Student: The target is a bacterial DUF218 domain-containing protein: MEKTKERSVTQFHAILVPGGGLLKNGRLPSWTKRRLDLAIERHNAKGYIIALSAGTVYKPPPLNGKGFPLFESVAAAEYLAARGINPKRILTEKCSYDTIGNAYFSRVIHTEPRGWSRLLVITSAFHMPRTRAIFEWVYSLTPLPLPVELAFEAASDTGLEQGLLKLRIEKEKRGLNELLATKRGIHTLEEFHQWLYSKHNAYATALNPRKLSGDVLRTY

The starting design is a 68-residue minibinder: MLKFLKILVKQAAKEKDRFKIYRKLNIIFGFISNKYPDPKEIEKQLKKLLGKYYERFKDFFDYDIKKN

Structure prediction before any mutation:
Amino acid sequence: MEKTKERSVTQFHAILVPGGGLLKNGRLPSWTKRRLDLAIERHNAKGYIIALSAGTVYKPPPLNGKGFPLFESVAAAEYLAARGINPKRILTEKCSYDTIGNAYFSRVIHTEPRGWSRLLVITSAFHMPRTRAIFEWVYSLTPLPLPVELAFEAASDTGLEQGLLKLRIEKEKRGLNELLATKRGIHTLEEFHQWLYSKHNAYATALNPRKLSGDVLRTY
Amino acid sequence: MLKFLKILVKQAAKEKDRFKIYRKLNIIFGFISNKYPDPKEIEKQLKKLLGKYYERFKDFFDYDIKKN
């Protein structure tokens, strides 16, 4: 009756695990470890795990002794390897600074070039509504060389501090509403690329920043 | 892709915020290091892509190549 067939058969080409931040000491927070533990449980030796995220835009990254940022995905990959996952089956995505970047860079760097069409995305339950919306949007952007089947599985929020969890859920709801407005006019990778580097706070770094005024309203 | 990466190089060269520079360099490294698994080939492609800016950012790439 259980989903034993999914556990015993290579059903996914890759399991994608968004990062959940790094603590000041460079260690993984408990919610990220829970995502990774679920990925280990779902892992088939013939599949891959792709640890996502370079960092986040909400705080300065923790730095090593030479002043370079620590990568969330590298810390996650080390966690997986220490727990017995074959390092040759672990990929890292070191470019993203938010969930939109997780979806975009995982697609363009890893999954699309490899022709992978069956993917499992594992994130925390509190993050799942926005994660699903983002990944479904980004993986649907045309051109589509082949259709991609996305499955989603949530790591439990059990044991997280309830006040903190409530605040994060409220933040996630606001982020989802902002996403729903943003994605309405973006249906192709070309449109997404122009938006990402002209308007997105994490990635938009124009030499001549775009003016936001009445002109912006006319493009909506 | 090559056109996009060249834009990032120019933006990183003009950027003053250290963490914004690192974000652009991380994106460049991520694409190149995935496409070329050999460290010597990665370095060659970074030199080709960055041109005159390579020496300015060499310490960043040397760190990433050694760690990955």

Where do they meet?

Tutor: The binder's second helix lies across target Pro61, Phe68, Phe71, Tyr97, Phe105 and Ile109. Its first helix reaches target Tyr197 and Thr205, and its fourth also leans on target Phe68 and Phe71. All structures and effects on binding here are computed, not measured. Each step mutates the best design so far, the template.

Student: Binder Leu8 rests on target Tyr197, while binder Asn34 hydrogen-bonds to target Arg114 and the Ile109 backbone. After L8R+N34I, does binding go down?

Tutor: Yes, it is predicted to go down. No reliable pose emerges, but a charge at a nonpolar contact and the loss of a hydrogen-bonding amide could both contribute.

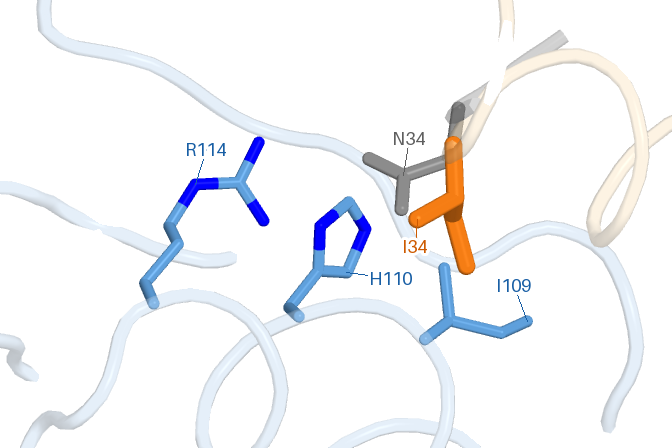
N34I on the template's pose near target Ile109, His110 and Arg114, with the old side chain gray, the new one orange and target residues blue. Here and below, any dashes link polar atoms that lie close in one sampled model; the discussion ignores those that don't recur across predictions.

Student: Binder Arg23 touches target Tyr97, and binder Lys24 touches target Thr205. R23K+K24P: keep or toss?

Tutor: Toss; predicted binding worsens greatly. The new contacts are uncertain. Proline may disrupt the second helix, and lysine lacks arginine's flat guanidinium group, which suits aromatic neighbors.

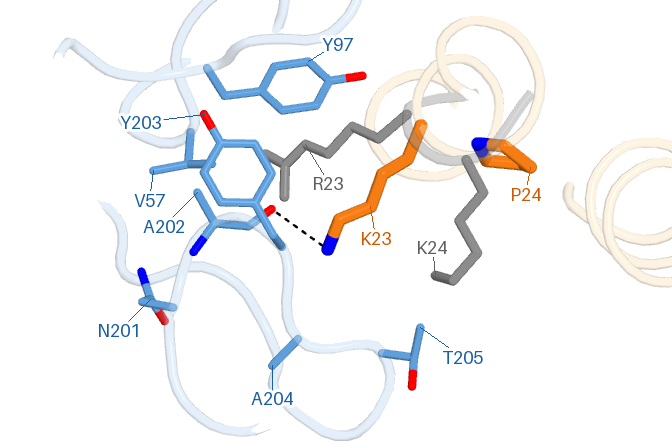
R23K+K24P with target Val57, Tyr97 and Asn201 through Thr205.

Student: Binder Tyr63 meets target Phe68 and hydrogen-bonds to target Asn64; binder Asn68 bonds to target Lys94. Is Y63W+N68E predicted to be the better binder?

Tutor: No, predicted worse, with no trustworthy placement. Tryptophan's bulk or missing hydroxyl might outweigh any attraction between glutamate and the target's lysine.

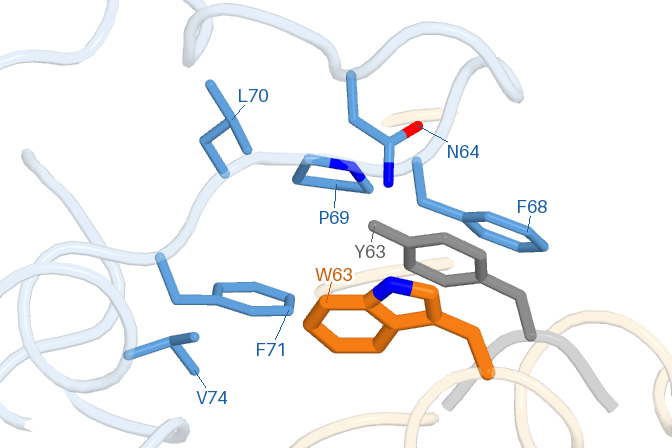
Y63W with target Asn64, Phe68, Pro69 and Phe71.

Student: Binder Lys24 contacts target Thr205, and binder Asn26 lies against target Phe71 while hydrogen-bonding to Tyr97. Is it true that K24A+N26L leaves binding unaffected?

Tutor: No, computed binding drops. The pose is unresolved, though leucine cannot supply asparagine's side-chain hydrogen bond, and alanine offers less surface than lysine.

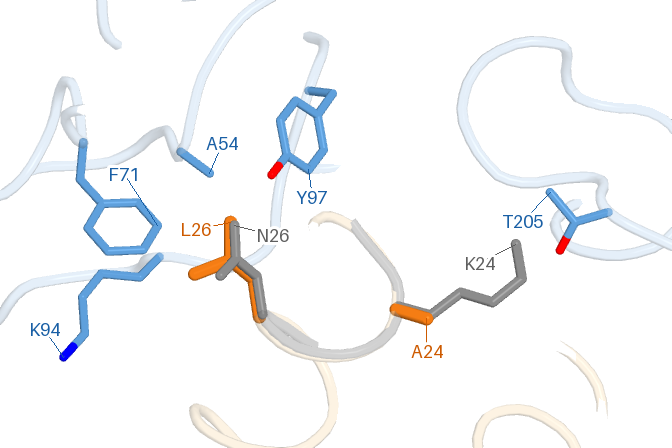
K24A+N26L on the template's pose, with target Phe71, Lys94, Tyr97 and Thr205.

Student: Binder Arg23 sits against target Tyr97, and binder Gly30 just grazes target Cys95 and Ile109. Does R23Y+G30I damage the interface?

Tutor: Yes, binding is expected to suffer badly. Without a dependable structure, I can only suggest that isoleucine crowds a tight spot or that tyrosine substitutes poorly for arginine.

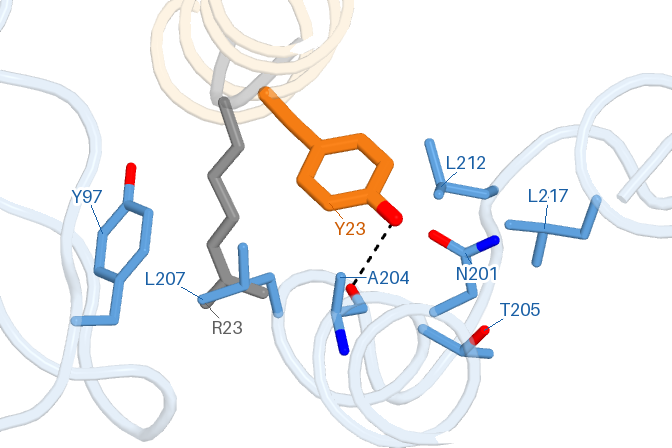
R23Y with target Tyr97, Asn201, Thr205 and Leu207.

Student: Binder Lys10 has no lasting target contact, and binder Arg18 only brushes target Leu63 and Gly67. With K10I+R18Q, would binding suffer?

Tutor: Yes, modelled binding suffers, and the pose is uncertain. Two positive charges disappear, but such sparse contacts don't explain the result.

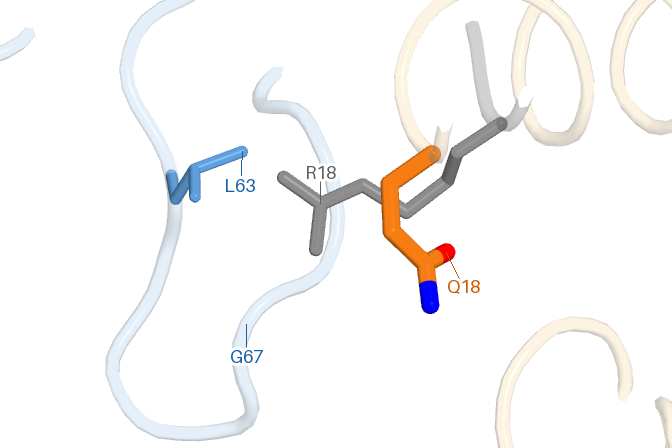
R18Q with target Leu63 and Gly67.

Student: Binder Phe4 touches target His193 and Tyr197; binder Tyr22 covers target Phe68 and Pro69. Does binding fall after F4L+Y22E?

Tutor: Yes, it falls in the prediction, so the starting design remains the template. No clear pose is available, but glutamate seems a poor replacement for a ring on that nonpolar surface.

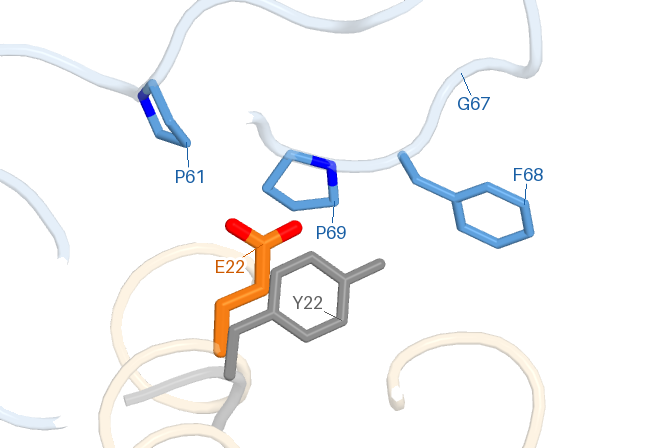
Y22E with target Pro61, Gly67, Phe68 and Pro69.

Student: Take binder Phe4 again, now with binder Phe60, which contacts target Phe68. F4L+F60W: keep or toss?

Tutor: Keep; predicted binding improves, making this the template. Binder Leu4 retains target Tyr197, and binder Trp60 spans target Phe68, Pro69 and Phe71. Binder Asn26 and Tyr63 gain hydrogen bonds to the target backbone at Lys94 and Pro69, respectively. Broader coverage of the aromatic loop may help, though neither mutation is tested alone.

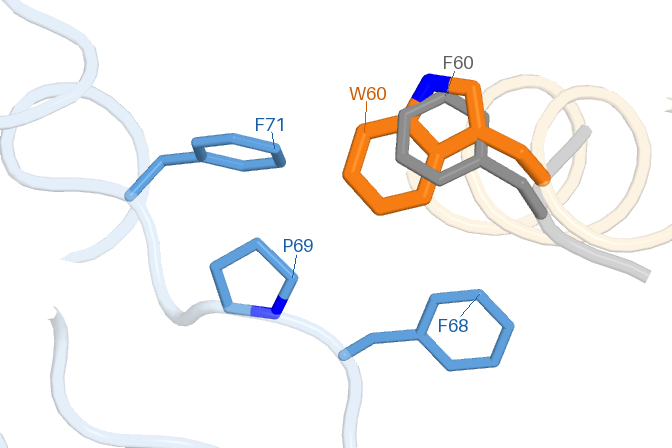
F60W with target Phe68, Pro69 and Phe71.

Student: Here binder Lys20 hydrogen-bonds to target Asn208 and the Leu207 backbone, while binder Asn34 touches target Ile109 and bonds to Arg114. Is K20Y+N34S predicted to bind better?

Tutor: Yes, predicted better, and both mutations carry forward. Binder Tyr20 hydrogen-bonds to the backbone of target Pro209, and binder Ser34 still touches target Ile109. Binder Phe31 trades target Ile109 for Tyr104, so the helix may be settling more comfortably.

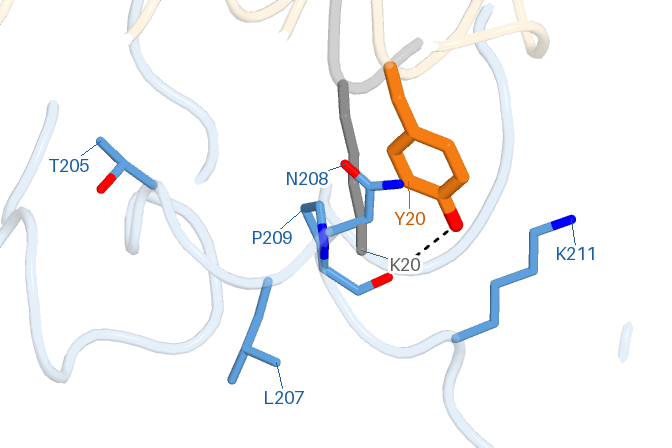
K20Y with target Leu207, Asn208 and Pro209.

Student: Binder Met1 skims target His193, and binder Phe19 now lies along target Lys59, Pro60 and Pro61. Would M1V+F19K leave binding unaffected?

Tutor: No, computed binding drops sharply. The pose shifts: binder Val1 has no steady partner, binder Lys19 scarcely reaches target Tyr220, and binder Ile27 loses target Cys95. The target's prolines probably suit a ring better than a charged side chain.

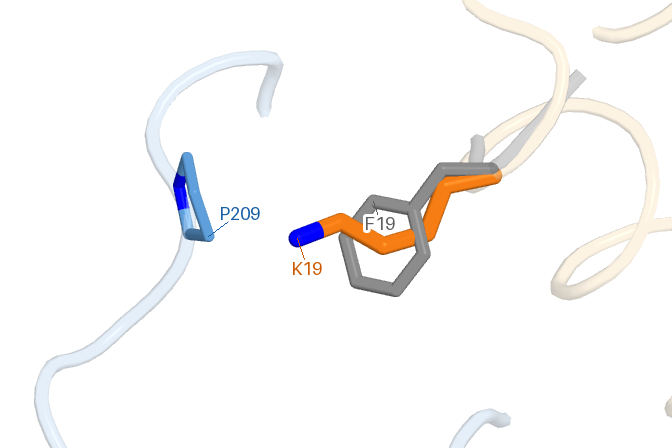
F19K near target Pro209, with the old binder laid onto the new pose.

Student: Binder Ala12 makes no consistent target contact. Can you tell me whether A12L damages the interface?

Tutor: Yes, binding is predicted to suffer. Binder Leu12 finds no steady partner either, although binder Tyr22 gains a hydrogen bond to the backbone of target Gly67. The contacts leave this loss unexplained.

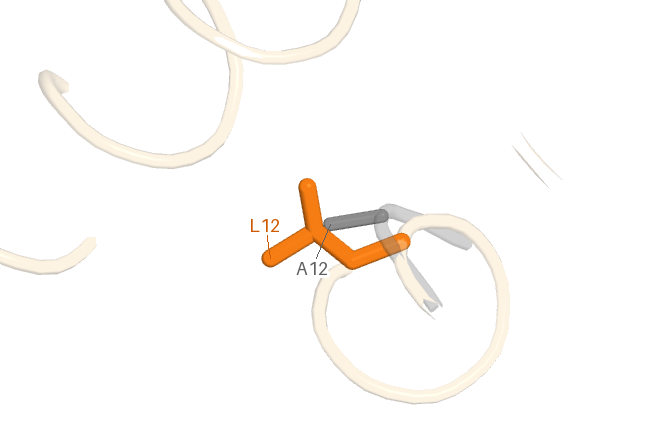
A12L, with no target residue close enough to draw.

Student: Binder Leu8 now only grazes target Thr205, while binder Phe19 covers target Lys59 through Pro61. Would binding suffer with L8S+F19V?

Tutor: Yes, it suffers in the model. Binder Ser8 touches target Thr205 and bonds to its backbone, but binder Val19 hardly reaches target Pro61. The pose moves, and binder Ile27 loses target Cys95 and Phe105. Valine may be too short, with new hydrogen bonds failing to repay the lost packing.

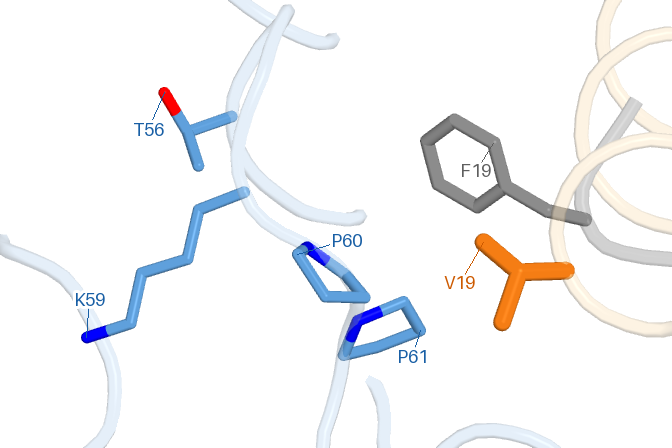
F19V with target Thr56, Lys59, Pro60 and Pro61.

Student: In this template binder Leu4 contacts target His193 and Tyr197, and binder Arg23 still meets target Tyr97. After L4M+R23N, does binding go down?

Tutor: Yes, predicted binding goes far down. In a shifted pose, binder Met4 touches target Tyr197 and Thr205, while binder Asn23 meets target Pro209 instead of Tyr97. Binder Arg18 and Asn26 lose bonds to the target backbone. Arginine's reach may help hold the helix in place.

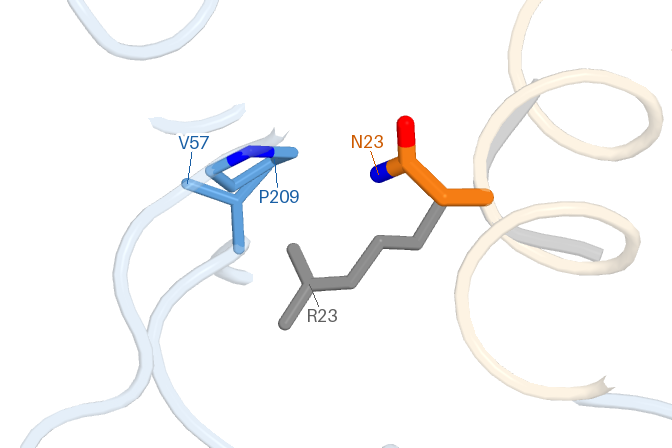
R23N near target Val57 and Pro209, with the old binder laid onto the new pose.

Student: Binder Arg23 leans on target Tyr97, and binder Trp60 on target Phe68, Pro69 and Phe71. R23V+W60F: keep or toss?

Tutor: Toss; modelled binding is much worse. Binder Val23 has no stable contact, binder Phe60 retains only target Phe68, and binder Asn26 loses its bond to target Lys94. Both smaller side chains give up packing, so either could be responsible.

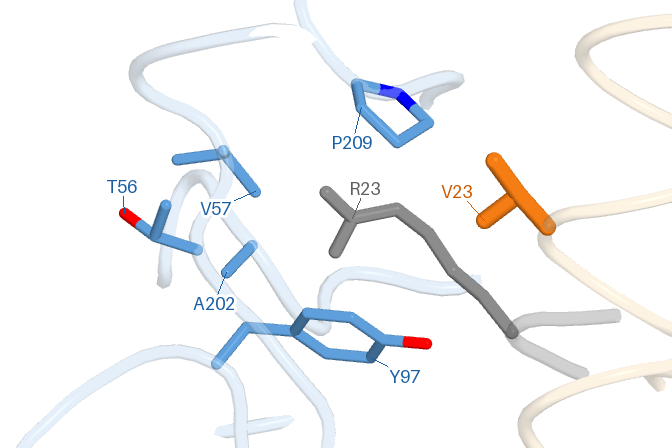
R23V with target Val57, Tyr97, Ala202 and Pro209.

Student: Binder Phe19 covers target Lys59 through Pro61, and binder Trp60 spans that aromatic loop. Is F19I+W60Y predicted to be the better binder?

Tutor: Yes, predicted better, and it becomes the template. Binder Ile19 rests on target Pro61, while binder Tyr60 merely brushes target Phe68. Both touch less than before, so the gain may come from the altered pose, which brings binder Arg18 and Tyr22 against target Phe68.

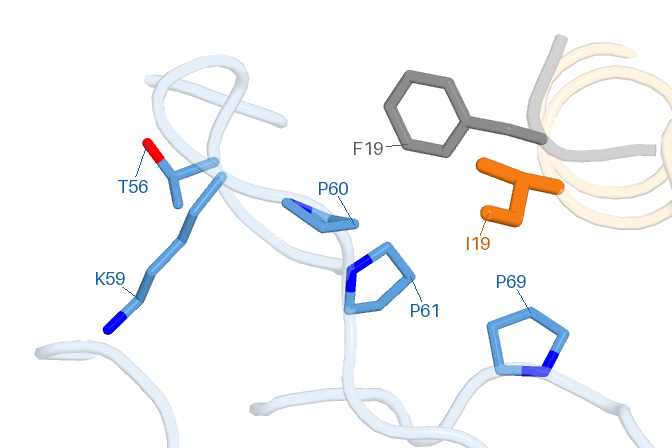
F19I with target Lys59, Pro60, Pro61 and Pro69.

Student: Binder Asp64 now forms a salt bridge with target Lys94. Is it true that D64L leaves binding unaffected?

Tutor: No, computed binding rises, and D64L joins the template. Binder Leu64 nestles against target Phe71. As the pose adjusts, binder Asn26 regains target Phe71 and its hydrogen bond to target Tyr97, and binder Phe31 regains target Ile109. Covering the ring is plausibly worth more than a salt bridge that competes with water.

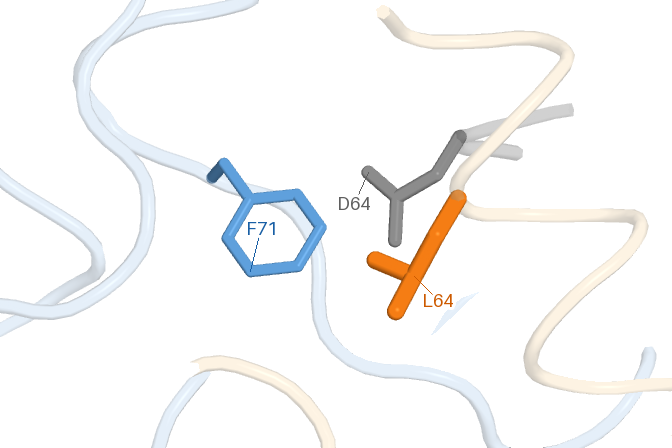
D64L near target Phe71, with the old binder laid onto the new pose.

Student: Binder Ile19 contacts target Pro61, and binder Tyr60 now sits on target Phe68 and Pro69. Does I19N+Y60W harm the interface?

Tutor: Yes, binding is expected to suffer. Binder Trp60 keeps the same partners, but binder Asn19 makes only glancing contact with target Pro61. That suggests a cost from lost nonpolar packing, although tryptophan could contribute.

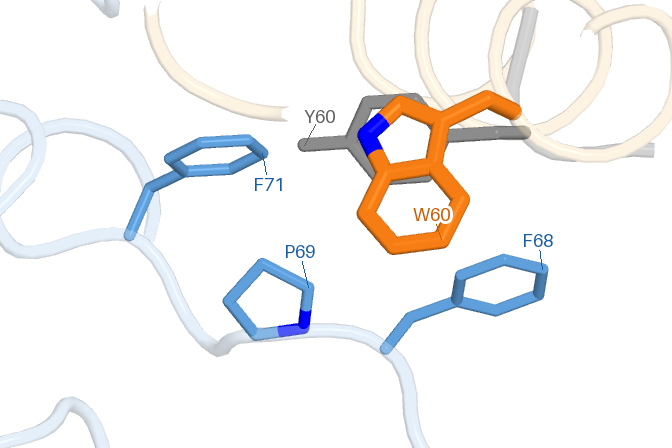
Y60W with target Phe68, Pro69 and Phe71.

Student: Binder Ile19 rests on target Pro61, and binder Lys67 on target Val74. If I19Y+K67M were made, would binding suffer?

Tutor: No, predicted binding holds about steady, so the template stays. Binder Tyr19 touches target Pro60 and Pro61, and binder Met67 touches target Val74 and Lys94. The added contacts apparently bring no net benefit.

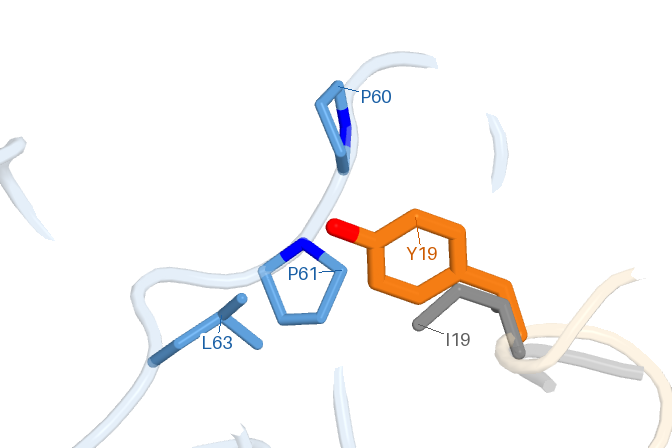
I19Y with target Pro60, Pro61 and Leu63.

Student: Which design comes out best overall?

Tutor: The one carrying F4L+F19I+K20Y+N34S+F60Y+D64L. It has a confidently modelled interface and is predicted to bind far better than the start: MLKLLKILVKQAAKEKDRIYIYRKLNIIFGFISSKYPDPKEIEKQLKKLLGKYYERFKDYFDYLIKKN

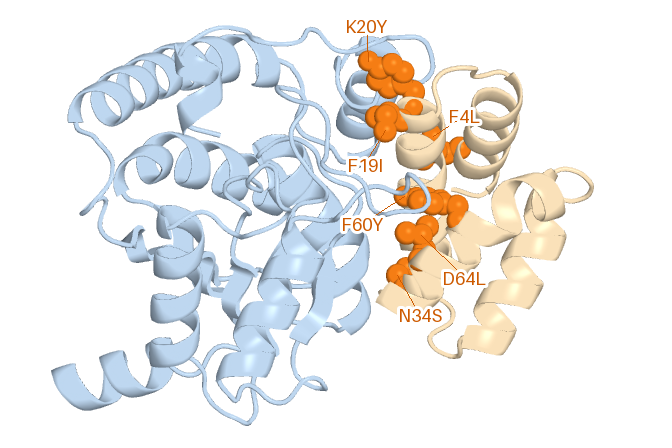
The whole final complex, with the target pale blue, the binder pale orange and side chains that differ from the start as orange spheres.

Student: So what does this target want from a binder?

Tutor: The predictions favor nonpolar cover for target Phe68, Pro69 and Phe71, supplied by binder Tyr22, Tyr60, Tyr63 and Leu64. Leucine over aspartate at binder position 64 is the only gain isolated by a single mutation. At position 60, the biggest ring does not always come out ahead.

Along the second helix, they favor binder Arg23 against target Tyr97: every variant replacing it fares far worse, though each carries another mutation. Binder Asn26 offers that same tyrosine a hydrogen bond. Binder Ile27 and Phe31 provide hydrophobic bulk around target Phe105, with the binder's small Ser34 beside target Ile109. Binder position 19 seems to need isoleucine or an aromatic ring against target Pro61. On the first helix, binder Leu4 and Gln11 meet target Tyr197 and Thr205.

With the caution that paired mutations share the blame, the predictions argue against lysine, asparagine or valine at binder position 19, glutamate at 22, proline within the second helix and bulk at 30. Even positions without target contact deserve care, since leucine at 12 alone lowers predicted binding.